Side-chain substitutions in a minibinder against McrC

The target is the bacterial protein McrC.

Target sequence: MTTEEGDLTLSSFIDDMRMHKLFEKFILEFYKKEYPQIKVHSPRIDWALDDSNAIMLPVMQSDITLTKGNQTLIIDAKYYSRILQGYRSHSSLRSGHLYQIFTYVKNKSLEFKETQQQVSGMLLYAKTTEELQPDIVYGMSGNKIGIKSLDLNQEFPYIVNQLHTIVAEHFPLY

Starting binder sequence: MARKLTEKERNEERLAFLASALAKKYFRVQGINSGSSKEEIEAHLRKLLSLFSGEGKDWRKAMRKQAEKRARRLLNGEDDDD

Here is the predicted structure of the unmutated complex.
Amino acid sequence: MTTEEGDLTLSSFIDDMRMHKLFEKFILEFYKKEYPQIKVHSPRIDWALDDSNAIMLPVMQSDITLTKGNQTLIIDAKYYSRILQGYRSHSSLRSGHLYQIFTYVKNKSLEFKETQQQVSGMLLYAKTTEELQPDIVYGMSGNKIGIKSLDLNQEFPYIVNQLHTIVAEHFPLY
Amino acid sequence: MARKLTEKERNEERLAFLASALAKKYFRVQGINSGSSKEEIEAHLRKLLSLFSGEGKDWRKAMRKQAEKRARRLLNGEDDDD
């Protein structure tokens, strides 16, 4: 492995980081603009502590949180060259992404235990050229965790429709 | 003239709004402001546009327009206040 290959790998990683931040911003601002009747924000999430000891605990902050009525959806937006990773876990979801969204949903759900709020999570990936693009909903300890891809290689109206569909599925008008 | 927007016009307005927000976010995250040199602003403008070179034509066009507008404002001493 030469410095040229290392330089190409670093350049691709830096570009992915930049696009990841822009992808998060895109989704957040879209929902803020299009759904003024939905609370759309990027809040910190408190650790649900039994003893109030937060020494050395890291800050948790969601990328996008949507709340309307008794429904809350936490979206983690992911922009990577690959959705499925782990030559060790062949064709499986990245465990760190799952740990993060599950942790966010659980702690947020406990914050709302007195109010009957339903908290769901979603990993929202920018669609890649990979053969397998996950579109799955799991039930995990009483919460729904969805995995979805957003196809950005479409004309803008179709991208808009995909984003509206996410809201329609989680916040039905009935 | 105050008329109803067509769906195409609404999408153009959405895209312009989002492109403007992304351009502002990009420069802020890169630490580029009105105090940055002309060379730094222009280099980062080129980089921002290159990040979108693989996107569809609507995004490339909107990003070019809004990123250039933001860069011009920075060159004229105007920071992102909103």

All structures here are computed rather than measured, as is every verdict on whether a substitution strengthens binding, weakens it or leaves it alone.

The first candidate changes Phe17 to Leu and Leu18 to Asn in helix 1 of the binder. It scores far below the starting design, which remains the parent, meaning the best design so far. In the parent, Phe17 lies against target Glu29 and Lys33, while Leu18 sits among target Phe26, Glu29, Phe30 and Phe156. The candidate has no reliable bound model. A polar amide probably suits those three aromatic rings poorly, though either substitution could be responsible.

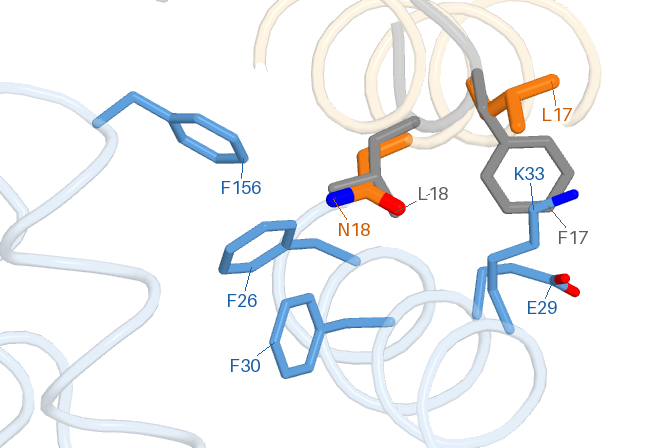
Leu18 to Asn and Phe17 to Leu are laid onto the parent's pose, with old side chains gray, new ones orange, and target Phe26, Glu29, Phe30, Lys33 and Phe156 blue. These views use one predicted model apiece and draw its polar contacts as dashes; the text counts only contacts that most of the models share.

Next come Arg14 to Lys in helix 1 and Leu51 to Phe in helix 2. Predicted affinity falls steeply. Arg14 forms a salt bridge with target Glu34 and touches Phe156 and Val160, while Leu51 rests on target Asp15, Arg18 and Met19. Lysine keeps the charge but lacks arginine's flat head group, and phenylalanine needs more room than leucine. Without a dependable pose, these are only possible causes.

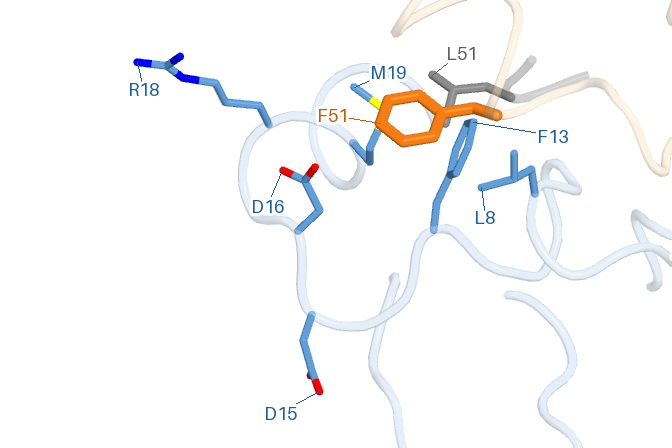
Leu51 to Phe is shown near target Phe13, Asp15, Arg18 and Met19.

With Arg14 to Leu and Leu18 to Phe, the binder underperforms badly in silico. Phe18 meets the same target residues as the old leucine. Leu14 touches target Lys33, Glu34 and Phe156 but cannot form a salt bridge, and binder Arg10 pairs with Glu34 instead. Binder Asn11 also loses target Phe156, and binder Phe17 loses target Glu29, suggesting that helix 1 sits less well.

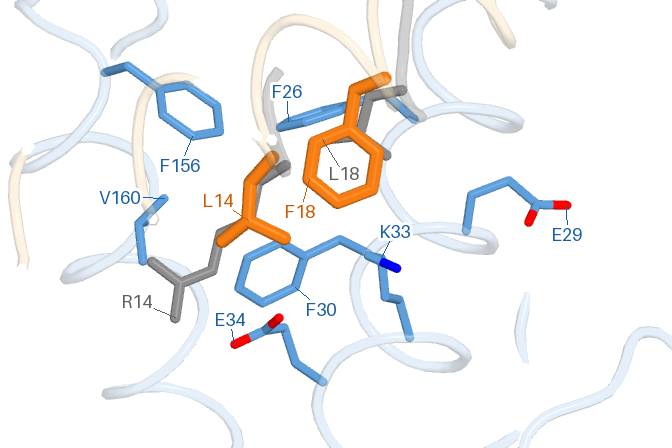
Leu18 to Phe and Arg14 to Leu appear with target Phe26, Phe30, Glu34 and Phe156.

Pairing Phe52 to Val in helix 2 with Asp58 to Asn in helix 3 is predicted to destabilize the complex greatly, leaving no trustworthy pose. Phe52 covers target Met19 and Leu22, which valine may be too short to reach. Asn58 would remove a negative charge near target Glu155, but any such relief fails to rescue the pair.

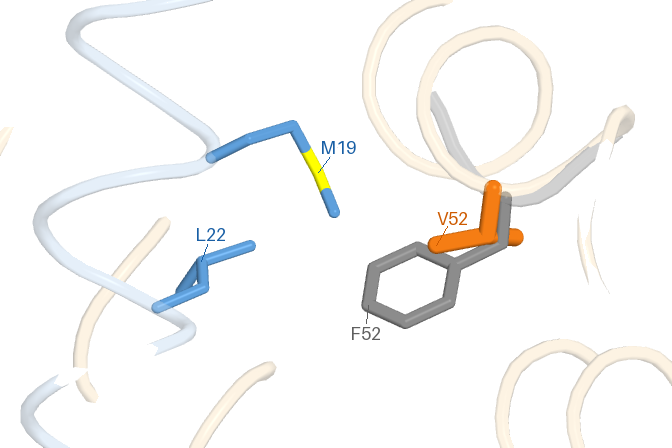
Phe52 to Val is overlaid on the parent's pose beside target Met19 and Leu22.

Another candidate takes Phe17 to Gln and Leu51 to Arg. It comes out far behind in the prediction and cannot be placed with confidence. Glutamine gives up the ring that lies along target Glu29 and Lys33. Arginine could in principle pair with target Asp15, but it may also be repelled by the neighbouring Arg18.

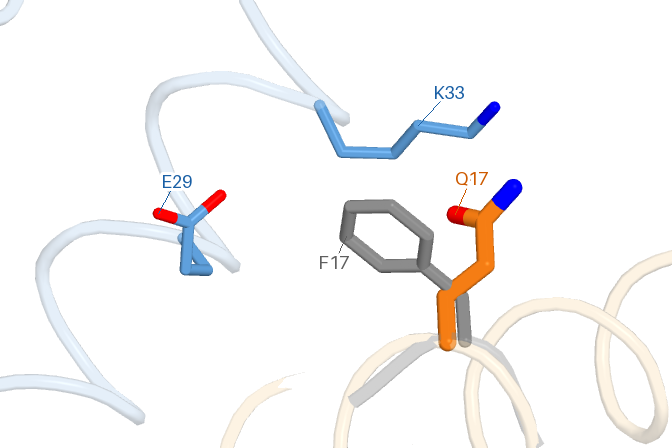
Phe17 to Gln is placed on the parent's pose next to target Glu29 and Lys33.

Leu15 to Tyr in helix 1, together with Trp59 to Phe in helix 3, scores far below the parent. Both original residues touch target Phe156, and Trp59 also meets target Phe26. Reshaping two neighbours of one ring may spoil its fit, but there is no firm model to show which substitution matters.

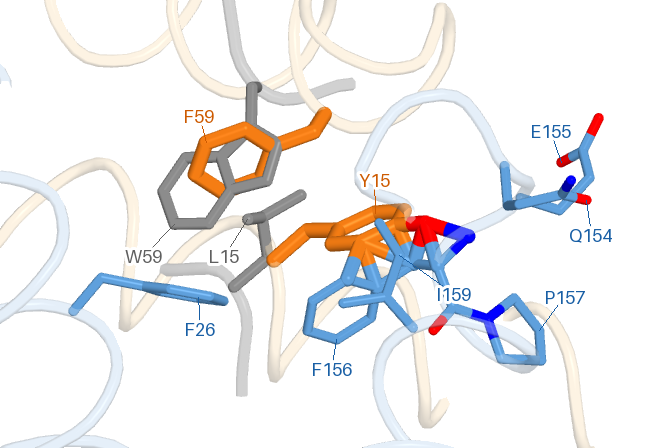
Leu15 to Tyr and Trp59 to Phe are shown around target Phe26, Phe156 and Ile159.

When helix 1 receives Asn11 to Leu and Phe17 to Tyr, predicted affinity falls sharply. Asn11 lies against target Phe156 and Pro157, where leucine looks reasonable, and tyrosine only adds a hydroxyl to the ring beside target Glu29 and Lys33. No convincing pose emerges, and the old contacts do not explain the loss.

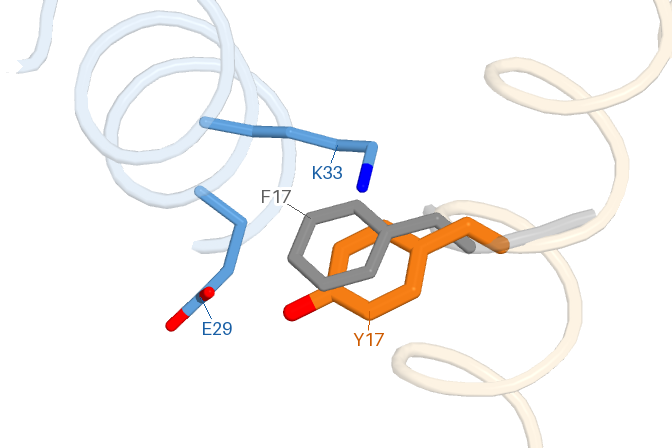
Phe17 to Tyr appears beside target Glu29 and Lys33.

The combination of Arg14 to Ile and Phe17 to Leu underperforms by a wide margin in silico. Its binding geometry is uncertain, but isoleucine cannot keep the salt bridge to target Glu34, and leucine offers target Lys33 less surface than a ring. Every replacement at binder position 14 or 17 so far accompanies a large loss, though always alongside a second substitution.

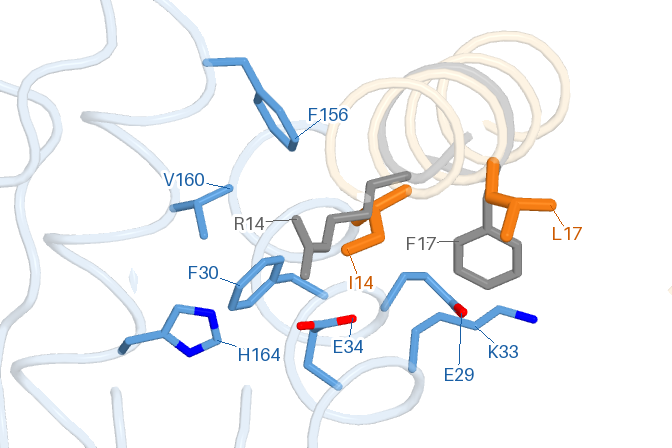
Arg14 to Ile and Phe17 to Leu are drawn with target Glu29, Lys33, Glu34 and Phe156.

Changing Leu15 to Tyr and Leu18 to Phe puts the candidate far behind in the prediction. Both leucines touch target Phe156, so two added rings might crowd that aromatic patch. This is an inference from the parent, since the candidate has no credible bound structure.

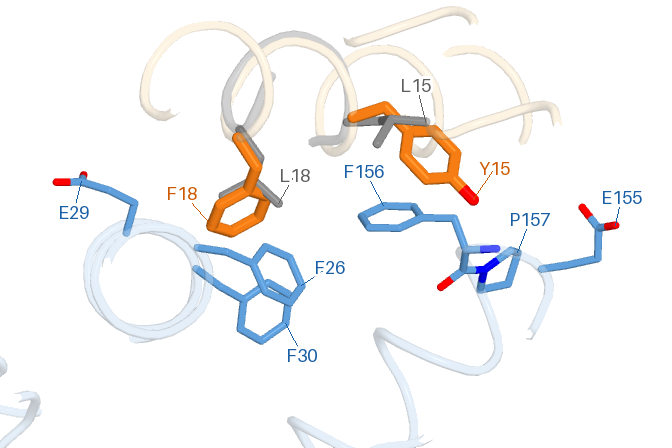
Leu18 to Phe and Leu15 to Tyr are superimposed on the parent's pose near target Phe26, Phe30 and Phe156.

Leu18 to Asp and Val29 to Ser, both in helix 1, are predicted to destabilize the complex severely, and the pose is unresolved. Aspartate would put a charge among the target's phenylalanines and near its Glu29, which is probably costly. Serine also removes the nonpolar surface that Val29 presents to target Lys21.

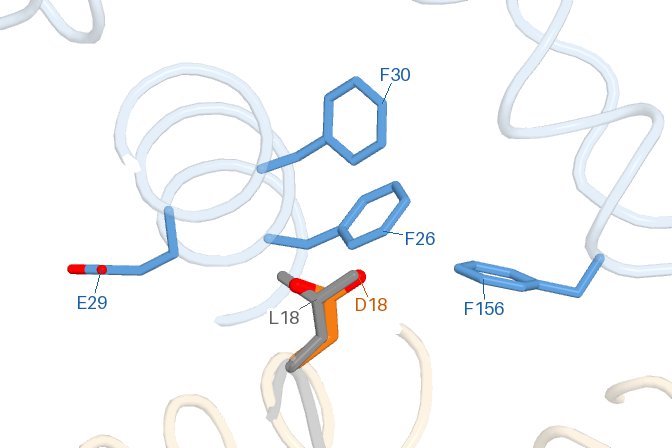
Leu18 to Asp is laid onto the parent's pose among target Phe26, Glu29, Phe30 and Phe156.

The next candidate has Ala21 to Val in helix 1 and Glu55 to Phe in the loop between helices 2 and 3. It outperforms the parent in silico and takes its place. Ala21 only grazes target Lys25 and Glu29, whereas valine rests against both. Glu55 hardly reaches target Leu152, whereas phenylalanine contacts both Leu152 and Met19. Filling these loose spots plausibly explains the gain, though the credit cannot be divided. Elsewhere, binder Gln30 gains a hydrogen bond to target Arg18, while binder Arg14 and Phe17 lose target Val160 and Glu29, respectively.

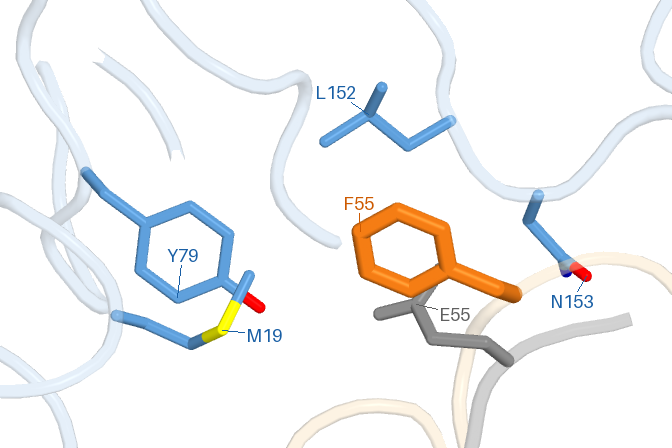
Glu55 to Phe is shown with target Met19, Tyr79, Leu152 and Asn153.

On this parent, Gln30 to Arg in helix 1 is combined with Phe55 to Tyr. Predicted affinity falls. Arg30 still touches target Arg18, but a hydrogen bond gives way to neighbouring positive charges, and binder Lys47 loses its packing against target Asp15. Tyr55 keeps the ring's contacts and adds a hydrogen bond to target Tyr79, so repulsion at position 30 seems the likelier cause.

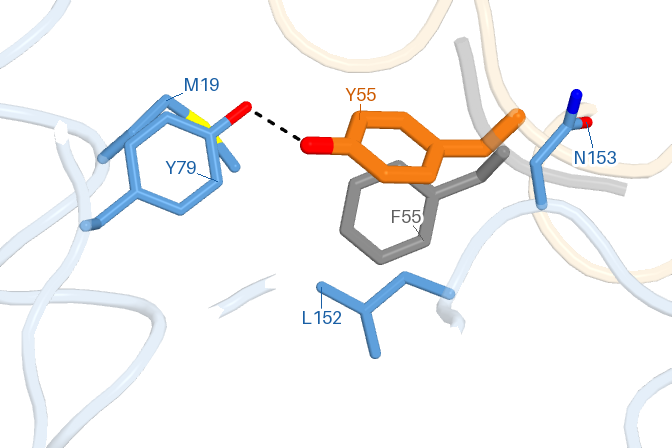
Phe55 to Tyr is shown with target Met19, Tyr79, Leu152 and Asn153.

Gln30 to Glu, with Lys47 to Ile in helix 2, scores above the parent, and both substitutions carry forward. Glu30 forms a salt bridge with target Arg18. Ile47 gives up lysine's salt bridge to target Asp15, but stays against Arg18 without a competing positive charge. Binder Tyr26 now contacts that arginine too. Together, the substitutions appear to give it more suitable surroundings.

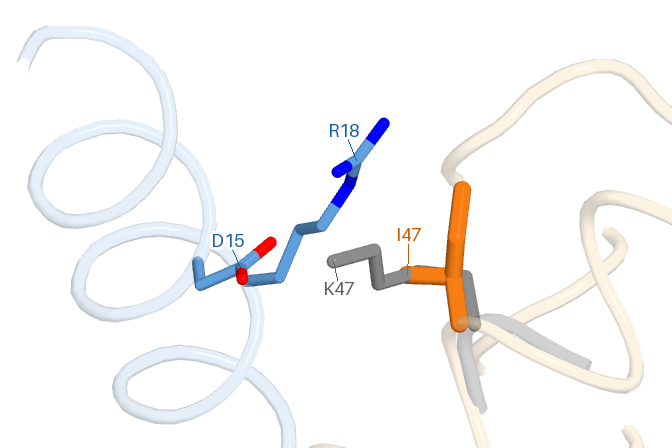
Lys47 to Ile appears next to target Asp15 and Arg18.

Taking Glu30 to Gln and Asp58 to Gly leaves predicted affinity about level, so the parent is kept. Gln30 loses the salt bridge and scarcely reaches target Arg18. Asp58 contacts target Glu155 and Phe156 and hydrogen-bonds to the Phe156 backbone, while glycine only brushes Glu155. Removing the repulsion from Glu155 may offset these losses, but the contacts do not clearly explain the tie.

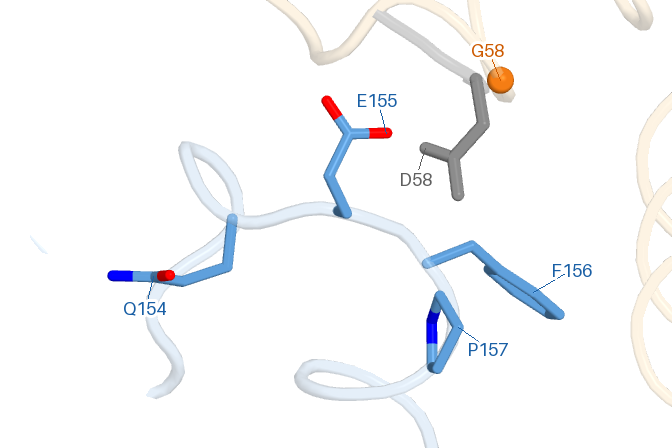
Asp58 to Gly is drawn beside target Gln154, Glu155, Phe156 and Pro157.

A candidate with Leu15 to Phe and Leu51 to Ile comes out behind in the prediction and is set aside. Ile51 touches target Asp15 just as leucine does. Phe15 keeps target Phe156 and adds Phe26, Ile159 and Val160, but binder Arg14 and Leu18 both lose Phe156, with Arg14 now meeting target Phe30. The larger ring seems to win its contacts at its neighbours' expense.

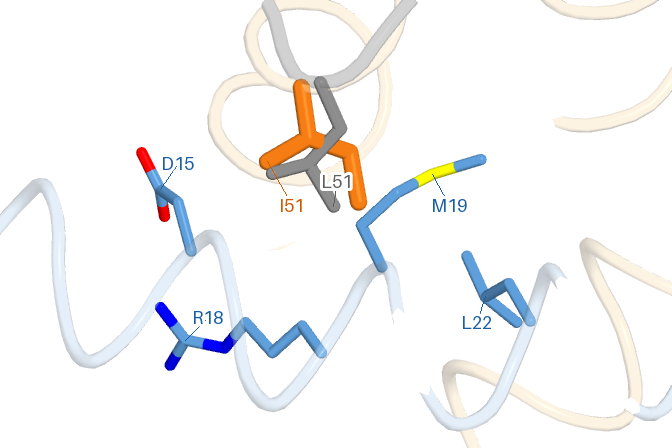
Leu51 to Ile is shown near target Asp15, Arg18, Met19 and Leu22.

Val29 to Asp and Trp59 to Phe are together predicted to stabilize the complex, and both are kept. Val29 has no consistent target contact in this parent. Asp29 only skims target Lys21, perhaps adding some charge attraction, and binder Lys25 now lies against that lysine. Phe59 retains tryptophan's partners, target Phe26 and Phe156, so the source of the gain is unclear. Its acceptance here suggests that Tyr15 was the problem in their earlier pairing, although the parent differs.

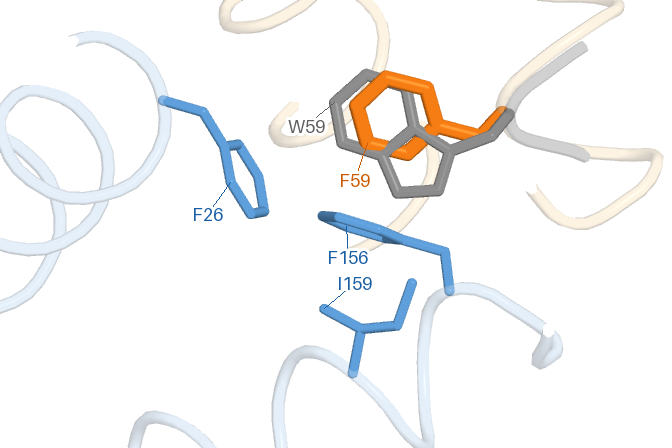
Trp59 to Phe appears with target Phe26, Phe156 and Ile159.

That candidate is the best overall and scores far above the start, with a confidently predicted interface. It carries Ala21 to Val, Val29 to Asp, Gln30 to Glu, Lys47 to Ile, Glu55 to Phe and Trp59 to Phe.

Final binder sequence: MARKLTEKERNEERLAFLASVLAKKYFRDEGINSGSSKEEIEAHLRILLSLFSGFGKDFRKAMRKQAEKRARRLLNGEDDDD

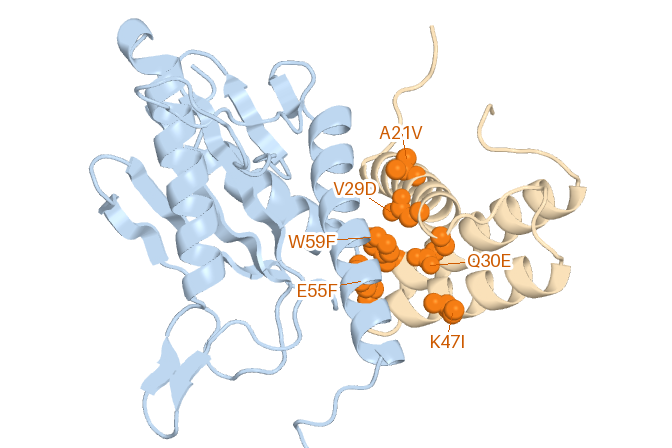
The whole final complex is shown with the target pale blue, the binder pale orange and the side chains that differ from the start as orange spheres.

The predictions favor a binder that covers the target's Phe26, Phe30 and Phe156 with closely fitting nonpolar side chains: leucines at binder positions 15 and 18, and an aromatic ring at 59, where phenylalanine suffices. Alongside that patch, they favor keeping binder Arg14 paired with target Glu34 and binder Phe17 against target Lys33. Binder Val21, Leu22, Phe52 and Phe55 extend the nonpolar cover over target Met19, Leu22, Lys25 and Leu152. Around target Arg18, the preferred combination is glutamate at binder position 30 and isoleucine at 47, though the salt bridge alone is not shown to be essential.

The modelled results argue against polar residues at binder position 18, aromatic rings at 15 or 18, a small side chain at 52 and positive charge near target Arg18. Because every candidate changes two residues, each of these single-position preferences remains an inference.